Antibody Fv variants against a DUF192 domain-containing protein

This site on a DUF192 domain-containing protein from Burkholderiaceae posed a mixed chemical problem. Hydrophobic phenylalanine and valine side chains lay among histidines and positively charged arginines, mostly on strands and loops, so an antibody had to cover nonpolar surface while accommodating the polar groups beside it.

Target sequence: MRFACLKVEGRDAGISVSITQTVRERMRGLLGRDSLPAGEALLLERCGSVHTFGMRFEIDVLFLDRRERVVAIHHDVRKHRVLFNLRAVHTLEMPAGAARARGLAVGDCLVFEAAS

Starting Fv: VH: QVQLQQSGPRLVRPSQTLSLTCAISGDSISSIARIWSWIRQSPSRGLEWLGRTQYFNYWTNYYAVSVKSRITVNPDTSRNQFTLQLNSVTPEDTALYYCARGDASLGRGPGFDYWGQGTLVTVSS VL: QSALTQPASVSGSPGQSITISCTGTSSDVEDLDDVSWYQQHPDKAPKVLLYDVSERASGVSSRFSGSKSGNTASLTISGLQAEDQADYHCSSWANDNTWVFGGGTKLTVL

Here is the predicted structure of the unmutated complex.
């Protein structure tokens, strides 16, 4: 896992991002967790799909292109779903409601800035 | 049009392995978000889900607790099919066996939208 | 025994409405938000009617509707017709990421 701060259109979003580095981390995602705390997110690099089988909570899902621009937002994704996007290169998972709370929109440019 | 075509023996002796095959047309077994299940039905037990294989960028399997020590469900991507193997069968495994598809990509719970024709398997000496 | 309980049989006359219940009887079935319903005619494979408690599958008549209250999901068939005579099954995800079916309900149209 790498760690970063999320910036949205150049502004700090107040979100700490865990970034997957191994195939095993991408496959596991958020499985086995009871929650994803407010102000946290998981970035699945080089991953254009996500599933919620085995999940215990709802999430927001943002699909990003290779330039880290938002191409799709799915809010409040329930259990037992698979989502994918043919334009997506990366997937960002957030607590349910977080995308709306931060005013995230399709077309936004995201930057993942290394912590410290 | 998606179709699931079952094949395999209809009589199996106790202690042997029950093996069934489900061939898929009109879809790919490795299409993302597809779920491939085996379900059986008997007068005394009704419908009973046995297990599944699923492809969400990698293969995973899940099995019902009642059979998990004896069951294997395997995809065969080269033949566009999946199989059931149930080891150490007894007369209690006599049932009508179905294969079924689910699709988890549709924004709703997957359910079972396509079913095979069913294969009645008798376990007897 | 199943973690989902259905009545063994129900009956109704043409034009009436009937309801078939599906009750979670075990902590293994959490909240019934993902119940699906299947119709099965004799010697035929089951056919999906509803997903997610109340979402009708493509081509399913609006006479079929679903709801839930607490740990009980319900299938309602309005304007009962002779061809509705069949077995009806509910199913749900269990907590261990497996699937369970109810025991089934035989509907007789008198």
């Amino acid at each position: 896992m790498r760690f970063a701060c999320l910036k949205v259109e150049g502004r700090d979003a107040g979100i700490s991002v865990s970034i997957t580095q191994t195939v095993r981390e991408r496959m596991r995602g958020l499985l086995g967790r009871d929650s994803l705390p407010a102000g946290e997110a998981l970035l699945l690099e080089r991953c254009g799909s996500v599933h919620t089988f085995g999940m215990r909570f709802e999430i927001d899902v943002l699909f990003l292109d290779r330039r880290e621009r938002v191409v799709a937002i799915h809010h409040d994704v329930r259990k037992h779903r698979v989502l994918f996007n043919l334009r997506a290169v990366h997937t960002l998972e957030m607590p349910a409601g977080a995308a709306r709370a931060r005013g995230l929109a399709v077309g936004d440019c995201l930057v993942f800035e290394a912590a410290s | 049009q998606v179709q699931l075509q079952q094949s395999g023996p209809r009589l199996v002796r106790p202690s042997q392995t029950l093996s069934l095959t489900c061939a898929i047309s009109g879809d790919s077994i490795s299409s993302i978000a597809r779920i491939w299940s085996w379900i059986r039905q008997s007068p005394s037990r009704g419908l009973e889900w046995l297990g599944r294989t699923q492809y969400f960028n990698y293969w995973t399997n899940y099995y019902a607790v009642s059979v998990k020590s004896r069951i294997t469900v395997n995809p065969d991507t080269s033949r566009n099919q999946f199989t059931l193997q149930l080891n150490s069968v007894t007369p209690e495994d006599t049932a009508l066996y179905y294969c079924a598809r689910g699709d988890a990509s549709l924004g709703r719970g997957p359910g079972f939208d396509y079913w095979g024709q069913g294969t009645l398997v008798t376990v007897s000496s | 025994q199943s973690a989902l309980t259905q009545p063994a049989s129900v009956s109704g006359s043409p034009g009436q409405s009937i309801t078939i219940s599906c009750t979670g009887t075990s902590s293994d079935v959490e909240d019934l938000d993902d119940v699906s319903w299947y119709q099965q005619h004799p010697d035929k494979a089951p056919k999906v009617l509803l997903y997610d408690v109340s979402e009708r599958a493509s081509g399913v008549s609006s006479r079929f509707s679903g709801s839930k209250s607490g740990n009980t999901a319900s299938l309602t068939i309005s304007g009962l017709q002779a061809e509705d005579q069949a077995d009806y099954h509910c199913s749900s995800w269990a907590n261990d990421n497996t699937w369970v079916f109810g025991g089934g309900t035989k509907l007789t149209v008198l």

Nothing was measured in a laboratory: all structures were computed, and every gain or loss was judged from a predicted interface. Numbering runs sequentially along each chain. Antibody residues are marked VH or VL, and the others belong to the target.

In the starting model, VH Ile35, VH Phe56, VH Ala104 and VL Trp93 gathered around target Phe53. VH Tyr58 rested against Met27, VH Pro110 lay against His80, and VL Asp52 formed a salt bridge with Arg81. Each step edited the best design so far, called the parent sequence.

Step 1 was VH I32L in CDR-H1, where isoleucine packed against target Phe84. The edit brought a predicted gain and entered the parent sequence. Leucine met the same ring, so the contacts did not explain the difference, although moving the branch point may have improved the fit.

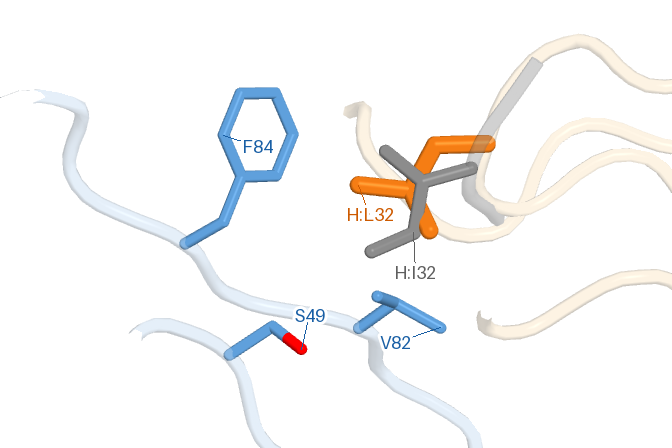
VH I32L, with the old side chain in gray, the new one in orange, and target Ser49, Val82 and Phe84 in blue. Throughout, dashed lines are the polar contacts of just the one model drawn; the text counts only contacts that most of the models share.

Step 2, VH S105F, replaced a CDR-H3 serine that grazed target Val82 and Phe84. A large predicted loss followed, and serine stayed. The variant could not be placed reliably on the target. Although both neighbours were hydrophobic, a phenyl ring may have been too bulky here.

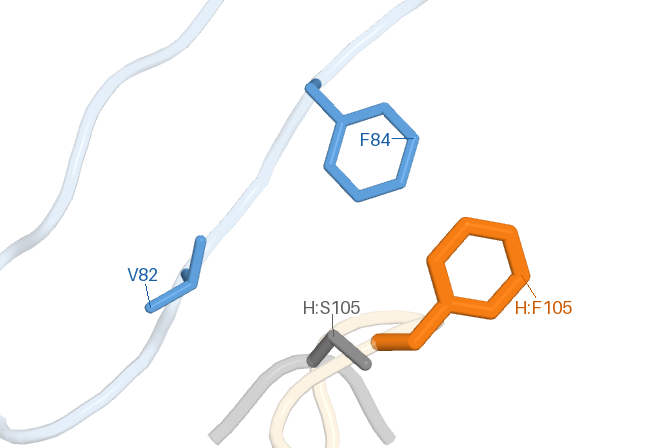
VH S105F beside target Val82 and Phe84.

Step 3 made VH G109A in CDR-H3, at a glycine in faint contact with target Arg81. The predicted loss was large, and the edit was dropped. No dependable model of the complex emerged. Glycine allows backbone angles that other residues resist, and the loop may have needed them.

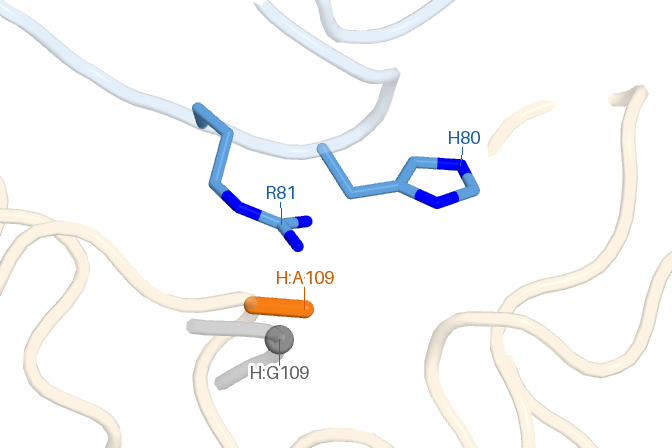
VH G109A near target His80 and Arg81.

Step 4 was VH A104S. This CDR-H3 alanine sat against target Phe53 and Val82 and shared a backbone-to-backbone hydrogen bond with Val82. Serine was rejected after a large predicted loss. Its contacts remained uncertain, but a hydroxyl plausibly added both bulk and unwelcome polarity between two nonpolar side chains.

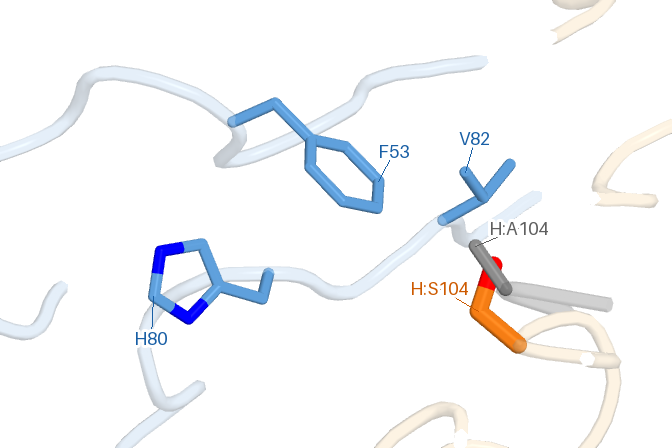
VH A104S with target Phe53, His80 and Val82.

Step 5, VH N57L, changed a CDR-H2 asparagine that hydrogen-bonded to target Ser49. It produced a predicted loss, leaving the parent sequence as it was. Leucine only brushed Ser49, and a hydrogen bond from VH Tyr58 to target His51, present in the parent model, also disappeared. The amide probably served both as a polar partner and as a support for the neighbouring residue's position.

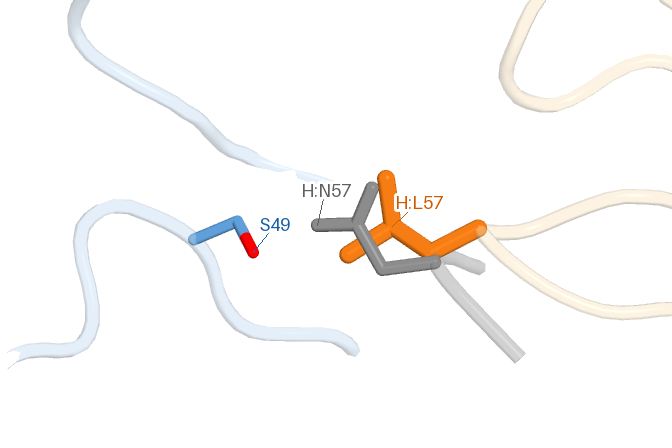
VH N57L next to target Ser49.

Step 6 tried VH A104V at the alanine lying against target Phe53 and Val82. The result was a large predicted loss, so alanine remained. The complex had no trustworthy arrangement. Since nonpolar valine fared poorly as well as polar serine, lack of room near the backbone hydrogen bond was the likelier common cause.

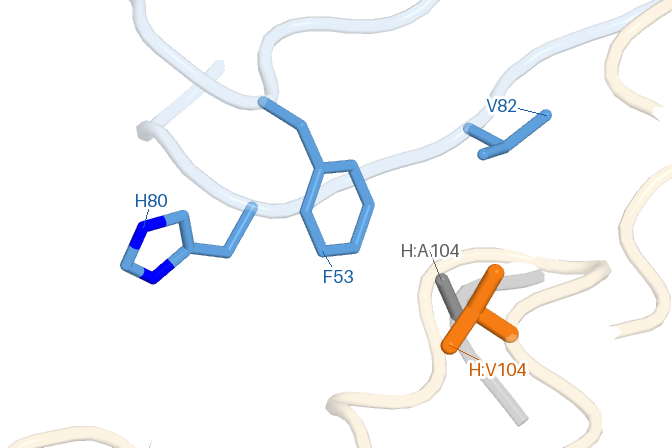
VH A104V among target Phe53, His80 and Val82.

Step 7 was VH G107F, at a CDR-H3 glycine whose backbone hydrogen-bonded to target Arg81. A predicted loss kept it out of the parent sequence. The modelled placement was too uncertain to assign contacts, but a large ring could have crowded the loop or turned its backbone away from the arginine.

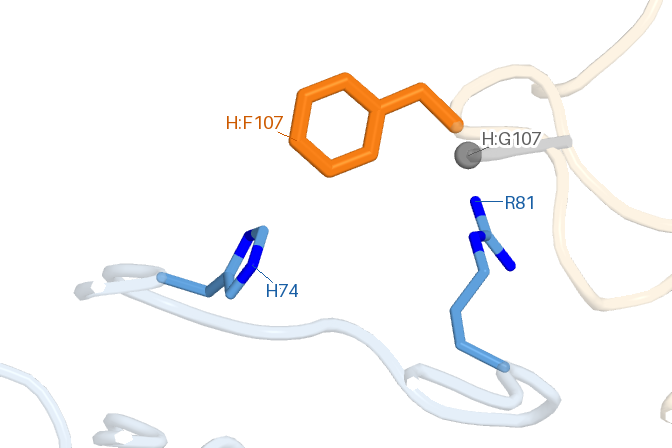
VH G107F with target His74 and Arg81.

Step 8 made VL N97E in CDR-L3, where asparagine lightly touched target Phe53, Gly54 and His80. This was a predicted gain, and the edit was carried forward. Glutamate packed against Gly54 and hydrogen-bonded to both its backbone and His80, while VH Leu32 picked up packing with target Val82. The longer side chain apparently brought hydrogen-bond acceptors within reach of donors that asparagine had only approached.

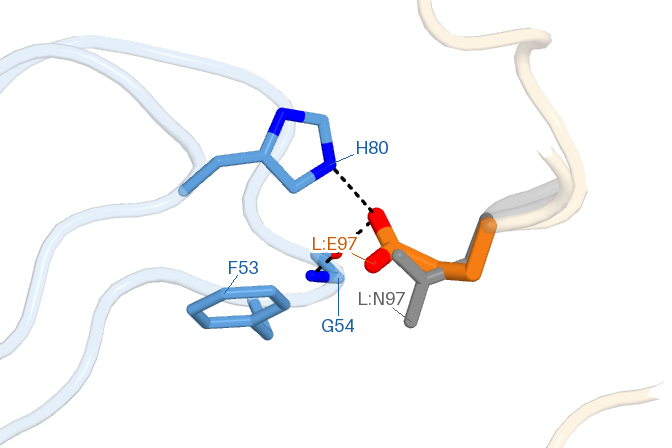
VL N97E beside target Phe53, Gly54 and His80.

Step 9, VL D34G, removed a CDR-L1 aspartate that had hydrogen-bonded to target His80 at the start but now only skimmed it. The prediction was essentially unchanged, and the parent sequence kept aspartate. Glycine made no consistent target contact, while VL Asp33 gained a salt bridge with target Lys79. Either the old side chain contributed little or the new bridge offset its removal.

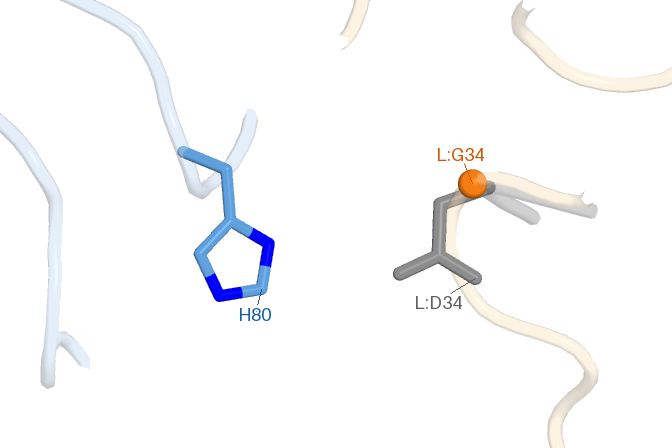
VL D34G near target His80.

Step 10 was VH G109P, at the CDR-H3 glycine then grazing target His80 and Arg81. It gave a predicted loss and was set aside. Proline packed against Arg81, VH Pro110 shifted from His80 to Phe53, and VL Asp52 gained a salt bridge with Arg78. However, target Val82 lost both its backbone hydrogen bond with VH Ala104 and its packing with VH Leu32. Together with the alanine result, this suggested that glycine permitted a loop shape worth more than the added contacts.

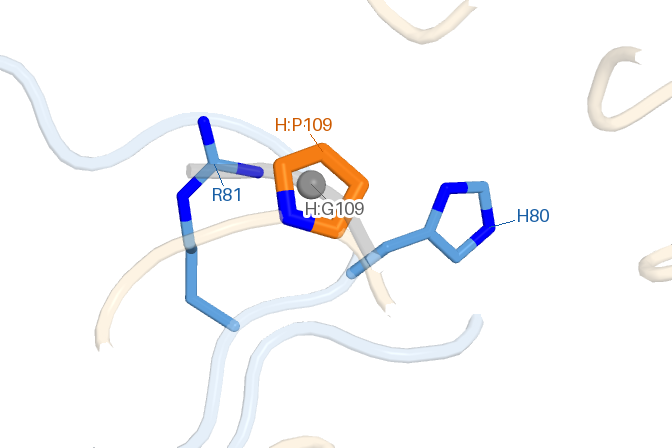
VH G109P alongside target His80 and Arg81.

Step 11 applied VH S105F to the current parent sequence, in which the serine made only marginal contact with target Val82. Again the predicted loss was large, and the edit was discarded. This time phenylalanine packed against target Phe84. That contact did not account for the outcome, but accommodating the ring may have strained CDR-H3.

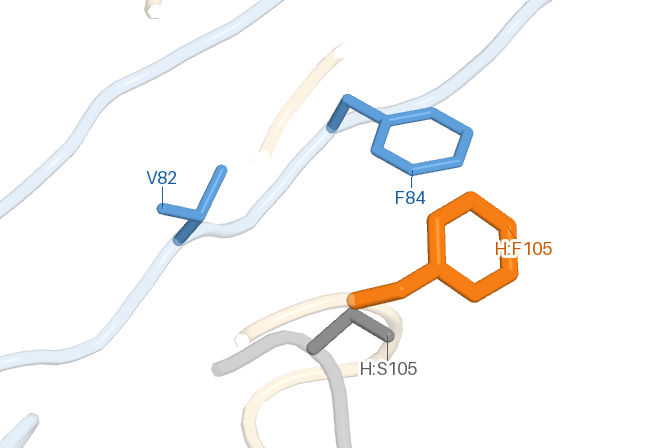
VH S105F with target Val82 and Phe84.

Step 12, VL E97D, shortened the glutamate that lay against target Gly54 and hydrogen-bonded to its backbone and to His80. Glutamate was retained because the change led to a predicted loss. Aspartate preserved both hydrogen bonds but gave up the packing. With charge unchanged, the extra methylene probably mattered for reach and close fit.

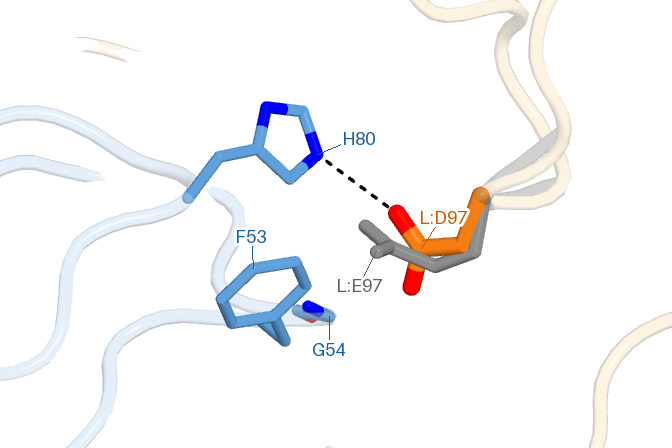
VL E97D near target Phe53, Gly54 and His80.

Step 13 made VL W93Q in CDR-L3, where tryptophan packed against target Phe53 and His80 and hydrogen-bonded to the histidine. A large predicted loss ruled the edit out. No reliable bound arrangement was obtained. Glutamine can also donate a hydrogen bond, but presumably could not replace the broad, rigid surface of the indole ring.

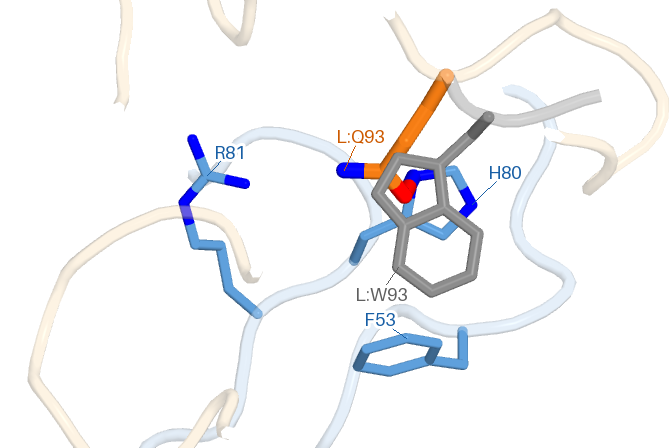
VL W93Q with target Phe53, His80 and Arg81.

Step 14 was VH A33G, at a CDR-H1 alanine resting against target Val82. It yielded a predicted gain and joined the parent sequence. Glycine made only glancing contact with Val82, so direct contacts offered no explanation. Removing the methyl group may have eased crowding or let the loop settle differently.

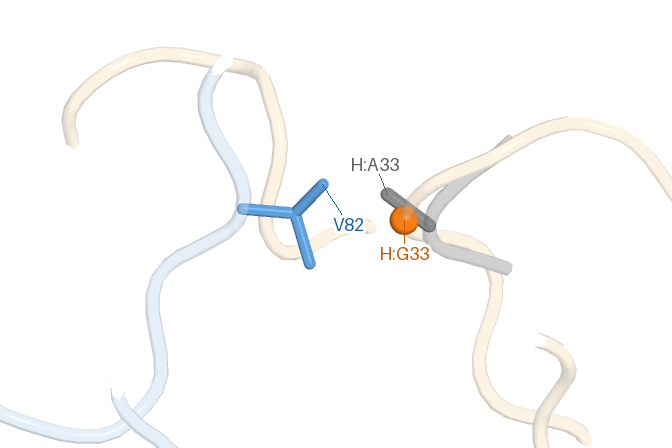
VH A33G beside target Val82.

Step 15, VH R52K, exchanged a CDR-H2 arginine that just reached target Phe53. The outcome was a predicted loss, and arginine stayed. Lysine touched Phe53 just as lightly, leaving the cause unclear. The guanidinium group may have supported nearby antibody residues in a way that positive charge alone could not.

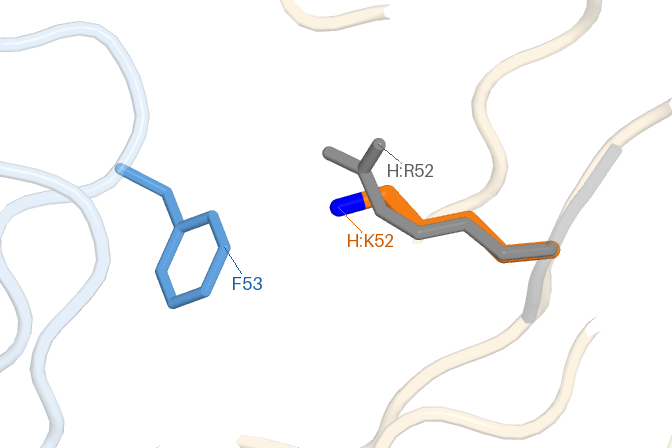
VH R52K near target Phe53.

Step 16 made VH Q54Y in CDR-H2, where glutamine packed against target Phe53. Tyrosine incurred a predicted loss and was not adopted. It also packed against Phe53, so the contacts did not distinguish the two, though its larger, stiffer side chain may have fitted less comfortably.

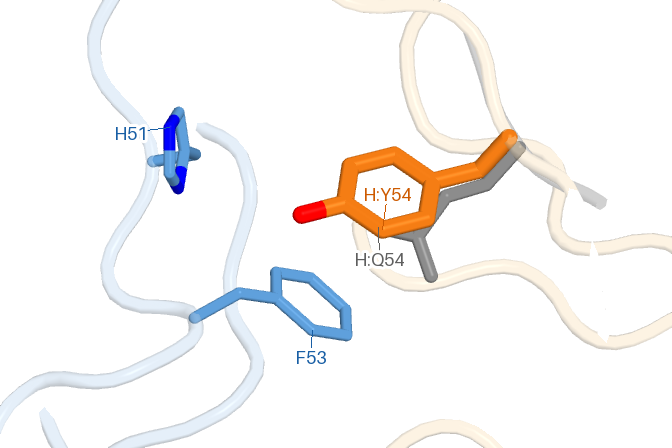
VH Q54Y with target His51 and Phe53.

The best design of the series carried VH I32L + VH A33G + VL N97E, together a large predicted gain over the start, and its interface was modelled with confidence.

Final Fv: VH: QVQLQQSGPRLVRPSQTLSLTCAISGDSISSLGRIWSWIRQSPSRGLEWLGRTQYFNYWTNYYAVSVKSRITVNPDTSRNQFTLQLNSVTPEDTALYYCARGDASLGRGPGFDYWGQGTLVTVSS VL: QSALTQPASVSGSPGQSITISCTGTSSDVEDLDDVSWYQQHPDKAPKVLLYDVSERASGVSSRFSGSKSGNTASLTISGLQAEDQADYHCSSWANDETWVFGGGTKLTVL

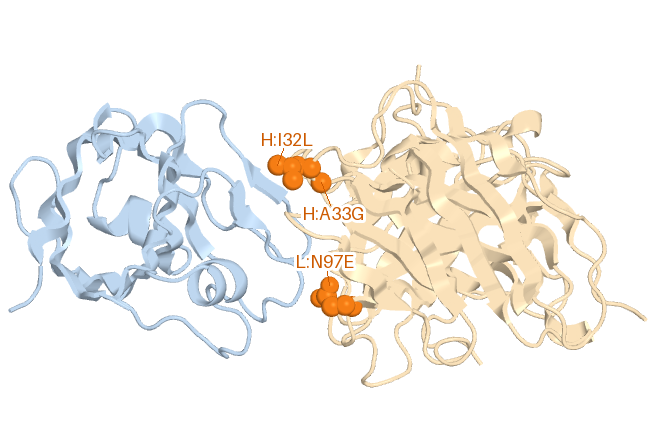
The whole final complex, with the target in pale blue, the Fv in pale orange, and side chains differing from the start as orange spheres.

Overall, the predictions favored closely fitted packing around target Phe53 and Val82. VH Ala104 supplied a small side chain and a backbone hydrogen bond, and VL Trp93 a broad aromatic face across Phe53 and His80. Leucine was preferred at VH 32, against Val82 and Phe84, with glycine at VH 33. VH Ile35, Phe56, Tyr58 and Pro110 also provided packing but were never varied.

Among polar residues, the predictions favored glutamate at VL 97, long enough to pack against target Gly54 while hydrogen-bonding to it and His80, along with asparagine at VH 57, glutamine at VH 54 and arginine at VH 52. VL Asp52, also never varied, paired with target Arg81. The predictions disfavored enlarging VH Ala104, replacing VH Gly109, or placing aromatic rings at VH 54, 105 or 107, even where a target ring lay close by.